Q: The target is pyridoxamine 5'-phosphate oxidase from Yersiniaceae: MSQKTLSELSKLIKDIDYAMMCTYSEGGAIASRPMSNNRNVEYNGDAYFFTTEDNQTVADIDRNTATTLNYVTAKSSDKPSLFIAIEGTSELIRDKETLKEYWTPDVEKWFPEGIDTPDLLLIKVSAQRLTYWDDQNNHQEITL

The starting minibinder is: GKSIKEIIEEQLDELEAMIDKLEEDADEDDKKLVDTLRIFADFFKKMLKNGKDLEQLLSAVKLIKSAVDTLMS

Predicted starting complex, target first:
């Protein structure tokens, strides 16, 4: 398997509808849920997800910022089948100016009240390490 | 007890059954999510066939099962 660049992986990630986000629940168990990928924001090592304060994910991140994102690609004519794991940390952003910066048409279908949605916030996941596997279990790593 | 490969096989069987259940009630928006979950499961089966990195694979399977379990709760 050839080493891929972050830019190559970013193009693959952009075509994926859902990330699987993992956080640590109270008591230390891993909790996971799908998060809608904002396909209008270019991935450069930081990923952004809108949610609201009452989401259990927010409580998990408040306790422990360690976060992983997991993506999978389906094989197509020109694209490989890869499993991509991103390890990093999350930050909870409530600043309205920043929320507006990342607000896109993709987000509007999930939040009918728009940017004025009560308790709206942004989860920023900053990658520290990206590991990807092909369908032969070969894997490679990119440290950021 | 069981070997790690046997544990992964059981976890994948359970994952597929959970995805089948989720699909029964899926609307159009949920279909994309179901498709994504199927792609994960299919990829994990290929990884299991090759027999490498089984501890990492088990962790990944449990991670996806947790996500589906959350959707069904």
């Amino acid at each position: 398997m050839s080493q891929k660049t972050l830019s190559e992986l970013s193009k693959l990630i952009k075509d994926i509808d859902y990330a699987m986000m993992c956080t640590y629940s109270e008591g230390g168990a891993i909790a996971s849920r799908p998060m809608s990928n904002n396909r209008n924001v270019e991935y450069n090592g930081d990923a952004y997800f809108f949610t609201t304060e009452d989401n259990q994910t927010v409580a998990d991140i408040d306790r422990n910022t360690a976060t992983t994102l997991n993506y999978v690609t389906a094989k197509s004519s020109d694209k490989p089948s890869l499993f991509i794991a991103i390890e990093g940390t999350s930050e909870l952003i409530r600043d309205k100016e920043t929320l507006k910066e990342y607000w896109t048409p993709d987000v509007e279908k999930w939040f009918p009240e728009g940017i004025d949605t009560p308790d709206l916030l942004l989860i920023k996941v900053s990658a520290q390490r990206l590991t990807y596997w092909d369908d032969q279990n070969n894997h490679q790593e990119i440290t950021l | 007890g069981k070997s790690i490969k046997e544990i992964i096989e059981e976890q994948l069987d359970e994952l597929e059954a959970m995805i089948d259940k989720l699909e029964e009630d899926a609307d159009e928006d949920d279909k994309k999510l179901v498709d994504t979950l199927r792609i994960f499961a299919d990829f994990f089966k290929k990884m299991l066939k090759n027999g490498k990195d089984l501890e990492q694979l088990l962790s990944a399977v449990k991670l996806i099962k947790s996500a589906v379990d959350t959707l069904m709760s």

A: All structures and outcomes here are computed by a structural model, so they are plausible but untested predictions.

Q: What does Q56M/S66K/T70S do to the binder? Q56 has no lasting contact, S66 grazes target I30, A31 and S32, and T70 hydrogen-bonds to the target's S32 backbone.

A: It outperforms the start in silico and becomes the working design. M56 rests against target W133, while K66 and S70 make only light contact. The new hydrophobic contact may outweigh the lost hydrogen bond, though no mutation is tested alone.

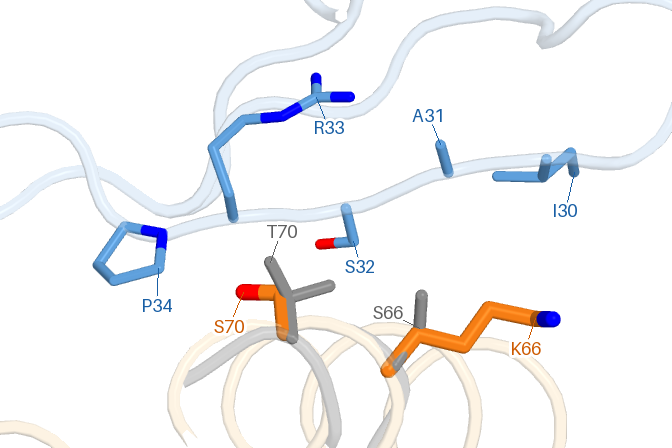
S66K/T70S beside target I30 to P34, with old side chains gray, new ones orange and target residues blue. Here and below, any dashes link polar atoms that lie close in one sampled model; only those that persist from model to model count as bonds in the text.

Q: And M47Q/K52F? M47, in helix 2, lies against target W133, and both it and loop residue K52 make backbone hydrogen bonds to target N137.

A: This underperforms the working design by far in silico. Q47 bonds to the target's D134 backbone and F52 touches W133 and N137, but the binder's hydrogen bonds to N137 disappear, including one from N50. That network probably matters.

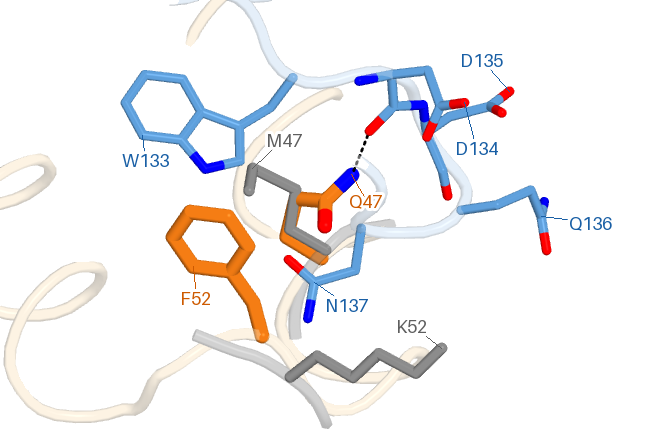
M47Q/K52F beside target W133 to N137.

Q: What about M47Q/K52F/L57V, which also changes a helix 3 leucine with no regular target contact?

A: Again it badly underperforms the working design in silico. V57 stays off the target, and Q47 only brushes target D135. Binder G51 picks up a backbone bond to target N137, apparently too little to replace those lost.

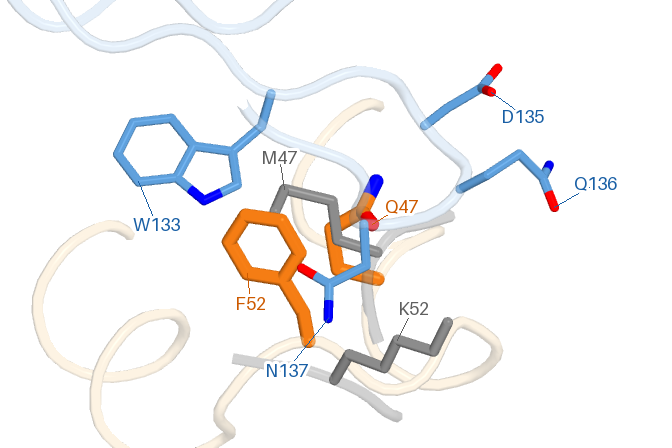
K52F and M47Q near target W133, D135 and N137.

Q: How does K66P/L71F fare? In helix 3, K66 skims target I30 and S32, and L71 leans on target P34.

A: It underperforms in silico and is dropped. F71 still meets P34, while P66 only grazes S32. Proline lacks the backbone NH a helix uses, so it may distort this one.

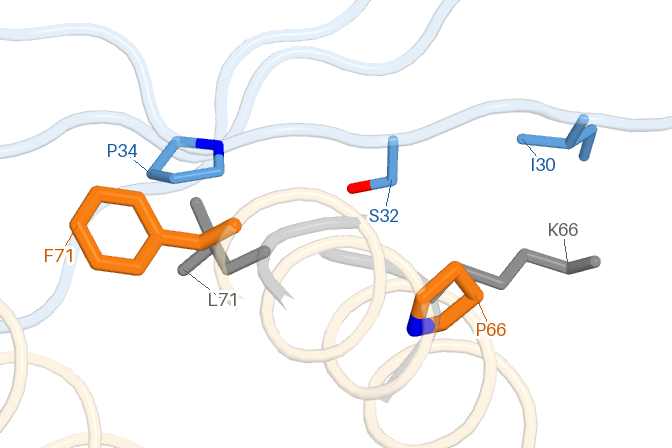
L71F/K66P with target I30, S32 and P34.

Q: Next is D29E/A67Y. D29 forms a salt bridge with target K109, and A67 sits against target S32 and R33.

A: The design underperforms severely in silico, and the model cannot place it reliably. Tyrosine may be too large where alanine fits, though D29E could contribute.

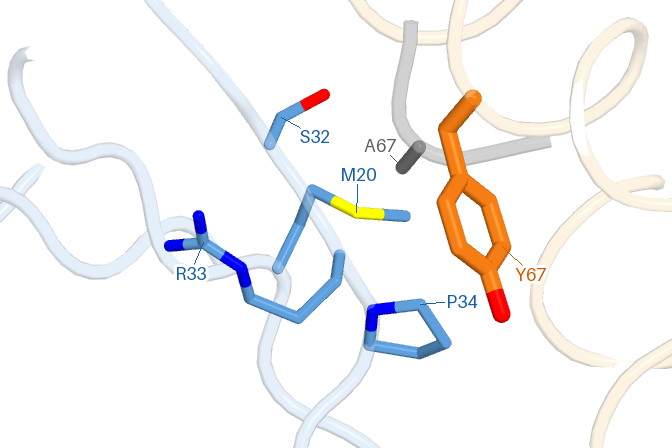
A67Y with target M20, S32, R33 and P34.

Q: What of F43Y/N50T? F43 contacts target V72, S81 to F83 and W133 to D135. N50 hydrogen-bonds to target N137 and the D135 backbone.

A: In silico it underperforms heavily, with no dependable binding geometry. Threonine probably cannot reproduce asparagine's bonds, and tyrosine brings a hydroxyl into a partly hydrophobic site.

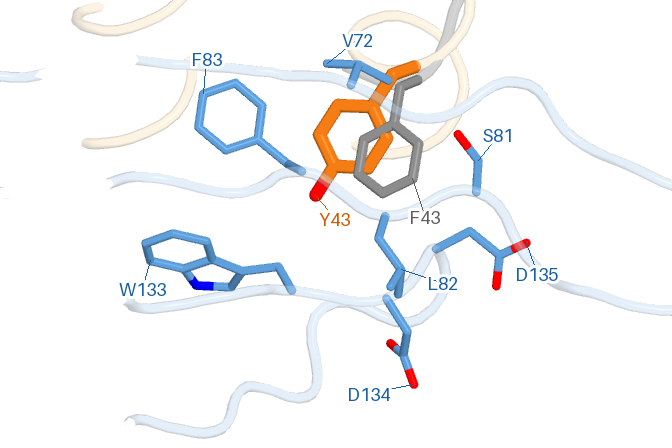
F43Y among target V72, F83, W133 and their neighbors.

Q: Consider K32R/F44I/A67L. K32 touches target D17, F44 touches target F83, and A67 lies against target S32 and R33.

A: Here too the design greatly underperforms in silico, and its placement is uncertain. Both enlargements of A67 fare poorly, suggesting tight space, although other mutations accompany each.

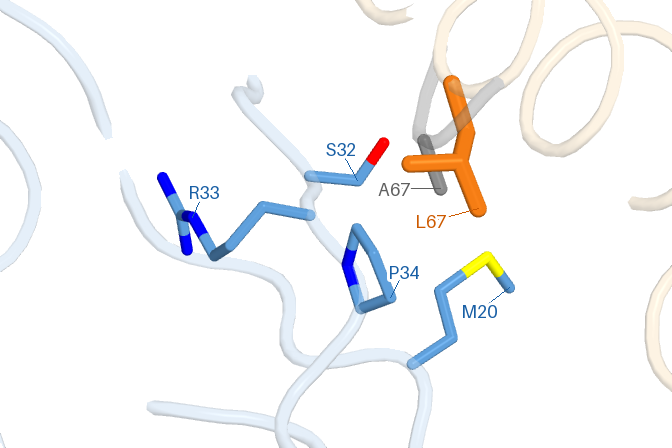
A67L with target M20, S32, R33 and P34.

Q: And E24A/L71V? E24, in helix 1, makes no persistent contact, and L71 touches target P34.

A: This pair outperforms the working design in silico and replaces it. A24 stays off the target and V71 still touches P34, so the contacts do not explain the gain.

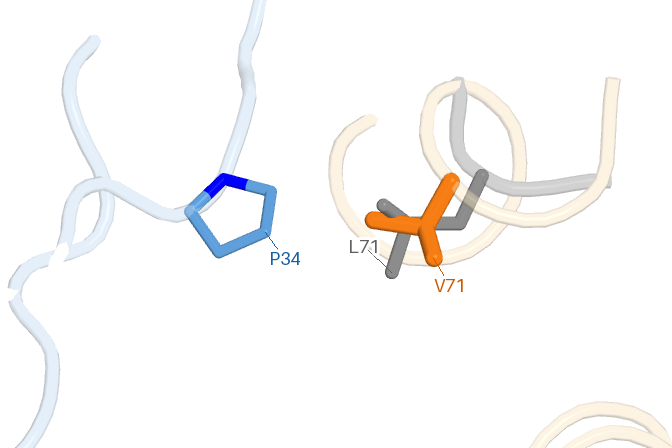
L71V beside target P34.

Q: What happens with L33M/F40W/K52N? L33 meets target Y18 and P34, and F40 covers target M20, N70 to V72 and F83. K52 bonds to target N137.

A: It underperforms by a wide margin in silico. M33 and W40 keep the same partners, but N52 loses the bond, and binder I39 leaves target V72 and A74. The larger ring may displace its neighbors.

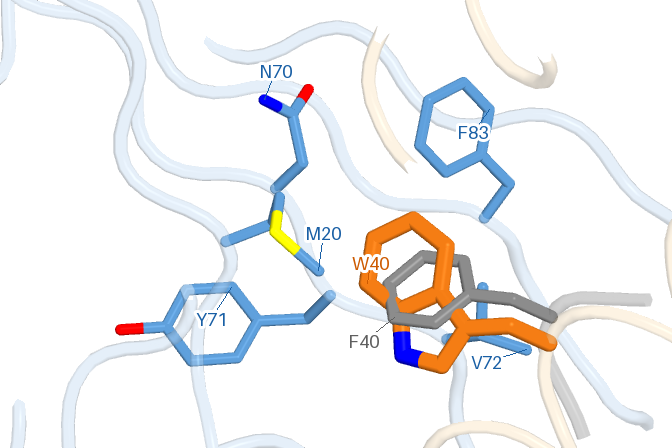
F40W against target M20, N70 to V72 and F83.

Q: How about D29F/L33V/F43V? D29 pairs with target K109 and bonds to target Y18. L33 meets Y18 and P34, and F43 spans the target's V72, F83 and W133 patch.

A: The result underperforms drastically in silico. F29 has no stable partner, V33 keeps only Y18, and V43 only V72. Losing both the salt bridge and hydrophobic coverage is the likely cost.

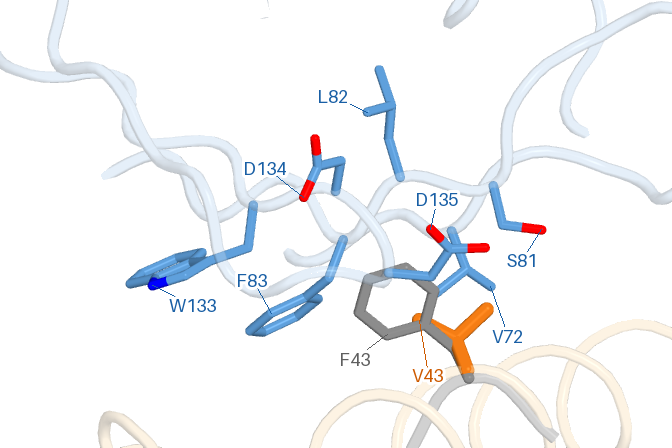
F43V near target V72, F83 and W133.

Q: And L33F/F40H/V71L? L33 and V71 flank target P34, while F40 covers the patch around target M20 and V72.

A: In silico this underperforms by far. F33 and L71 retain their partners, but H40 holds only V72, and binder L37 loses target M20. Histidine is probably too polar for this surface.

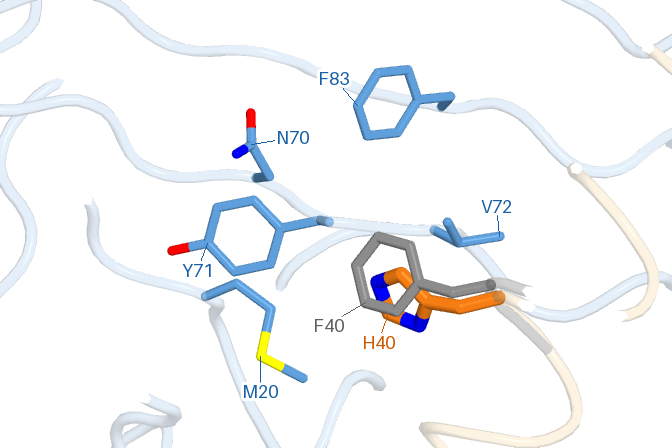
F40H near target M20, N70 to V72 and F83.

Q: What does F43N/N50R give? F43 lies against target V72 and F83, among others, and N50 bonds to target D135 and N137.

A: It underperforms severely in silico, leaving no trustworthy complex. Asparagine is a poor partner for hydrophobic side chains, and arginine may be too long to keep N50's bonds.

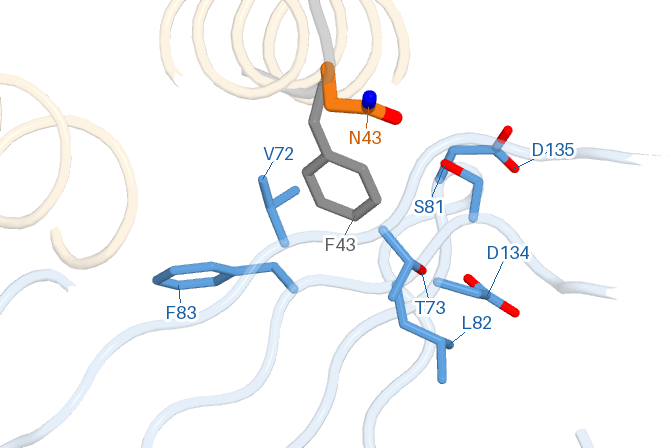
F43N, overlaid on the working design's pose, near target V72, L82 and F83.

Q: Take L37Y/F40T/M47S. L37 and F40 share target M20, and M47 contacts target W133 and N137.

A: The model finds no convincing arrangement, and the design badly underperforms in silico. Small polar residues at 40 and 47 probably remove too much hydrophobic surface.

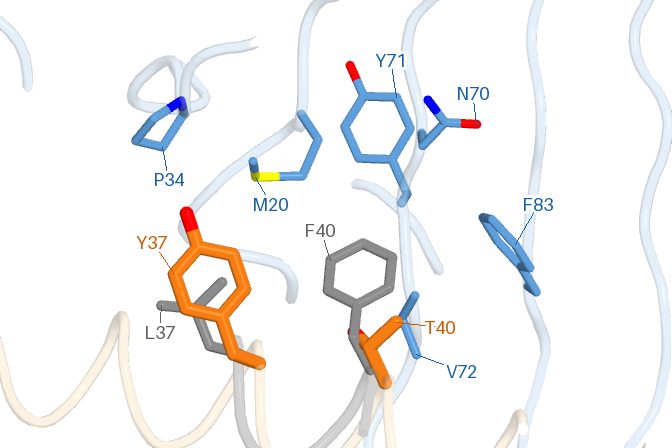
F40T/L37Y near target M20, P34, V72 and F83.

Q: What about I39R/F43Y/K66R? I39 touches target V72 and A74, F43 occupies the adjoining patch, and K66 now bonds to the target's I30 backbone.

A: It underperforms greatly in silico. R66 keeps that bond, and R39 and Y43 gain bonds to the target's V72 and D134 backbones. However, Y43 has fewer partners, binder M47 loses target W133, and binder K46 nears the like-charged target K75. The added bonds apparently cannot compensate.

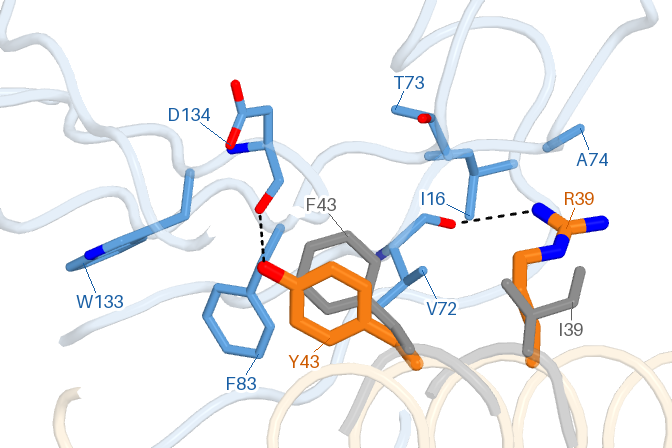
F43Y/I39R near target V72, A74, F83 and D134.

Q: And L37F/F43L/L57V? L37 touches target M20, F43 spans the target's V72, F83 and W133 patch, and L57 has no consistent contact.

A: This outperforms the working design in silico and takes its place. F37 stays on M20, L43 touches target V72, L82, F83 and D135, and V57 remains uninvolved. Binder M56 also gains target F83. The hydrophobic face may fit better, though no single mutation can be credited.

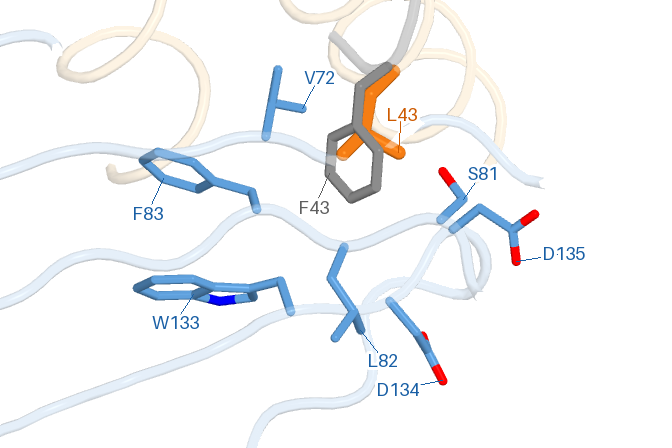
F43L among target V72, L82, F83 and D135.

Q: How does F40W/F44Y/N50H do? Both phenylalanines touch target F83, and N50 bonds to target D135 and N137.

A: In silico it underperforms heavily, without a reliable docking position. Larger rings may crowd F83, and histidine may disrupt N50's bonds.

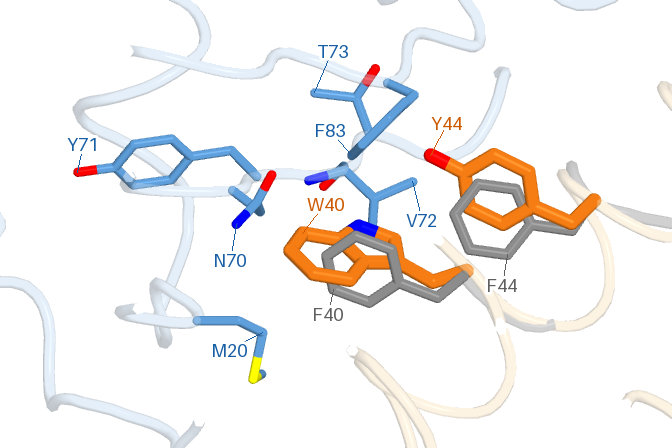
F40W/F44Y, overlaid on the working design's pose, near target M20, V72 and F83.

Q: Which design is best overall?

A: The one carrying E24A/L37F/F43L/Q56M/L57V/S66K/T70S/L71V. It far outperforms the start in silico, with a confidently predicted interface: GKSIKEIIEEQLDELEAMIDKLEADADEDDKKLVDTFRIFADLFKKMLKNGKDLEMVLSAVKLIKKAVDSVMS

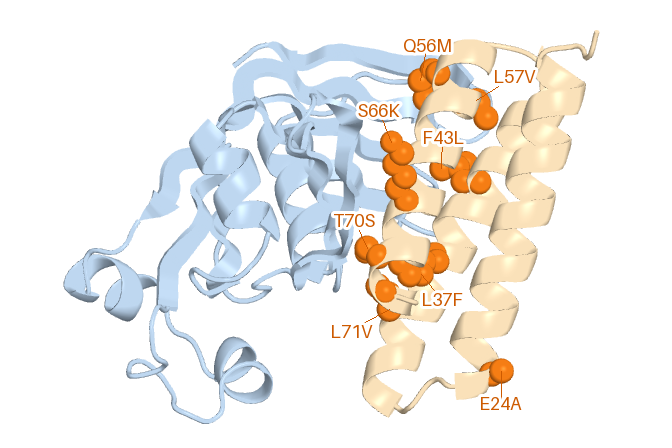
The final complex, with the target pale blue, the binder pale orange and mutated side chains as orange spheres.

Q: What does this target want from a binder?

A: The predictions favor a hydrophobic face against the target's strands. Binder F40 sits at its center, with F37 on target M20, I39 and L43 on V72, F44 on F83, and M47 and M56 on W133. Binder L33 and V71 flank target P34, and a small A67 suits target S32 and R33. At the edge, the model favors keeping binder N50 and the backbones of M47 and K52 hydrogen-bonded to target N137.

Since mutations come in groups, the cautions are inferences: avoid polar or oversized residues at binder position 40, polar or very small ones at 43, bulk at 67, proline in helix 3, and disruption of the bonds to target N137.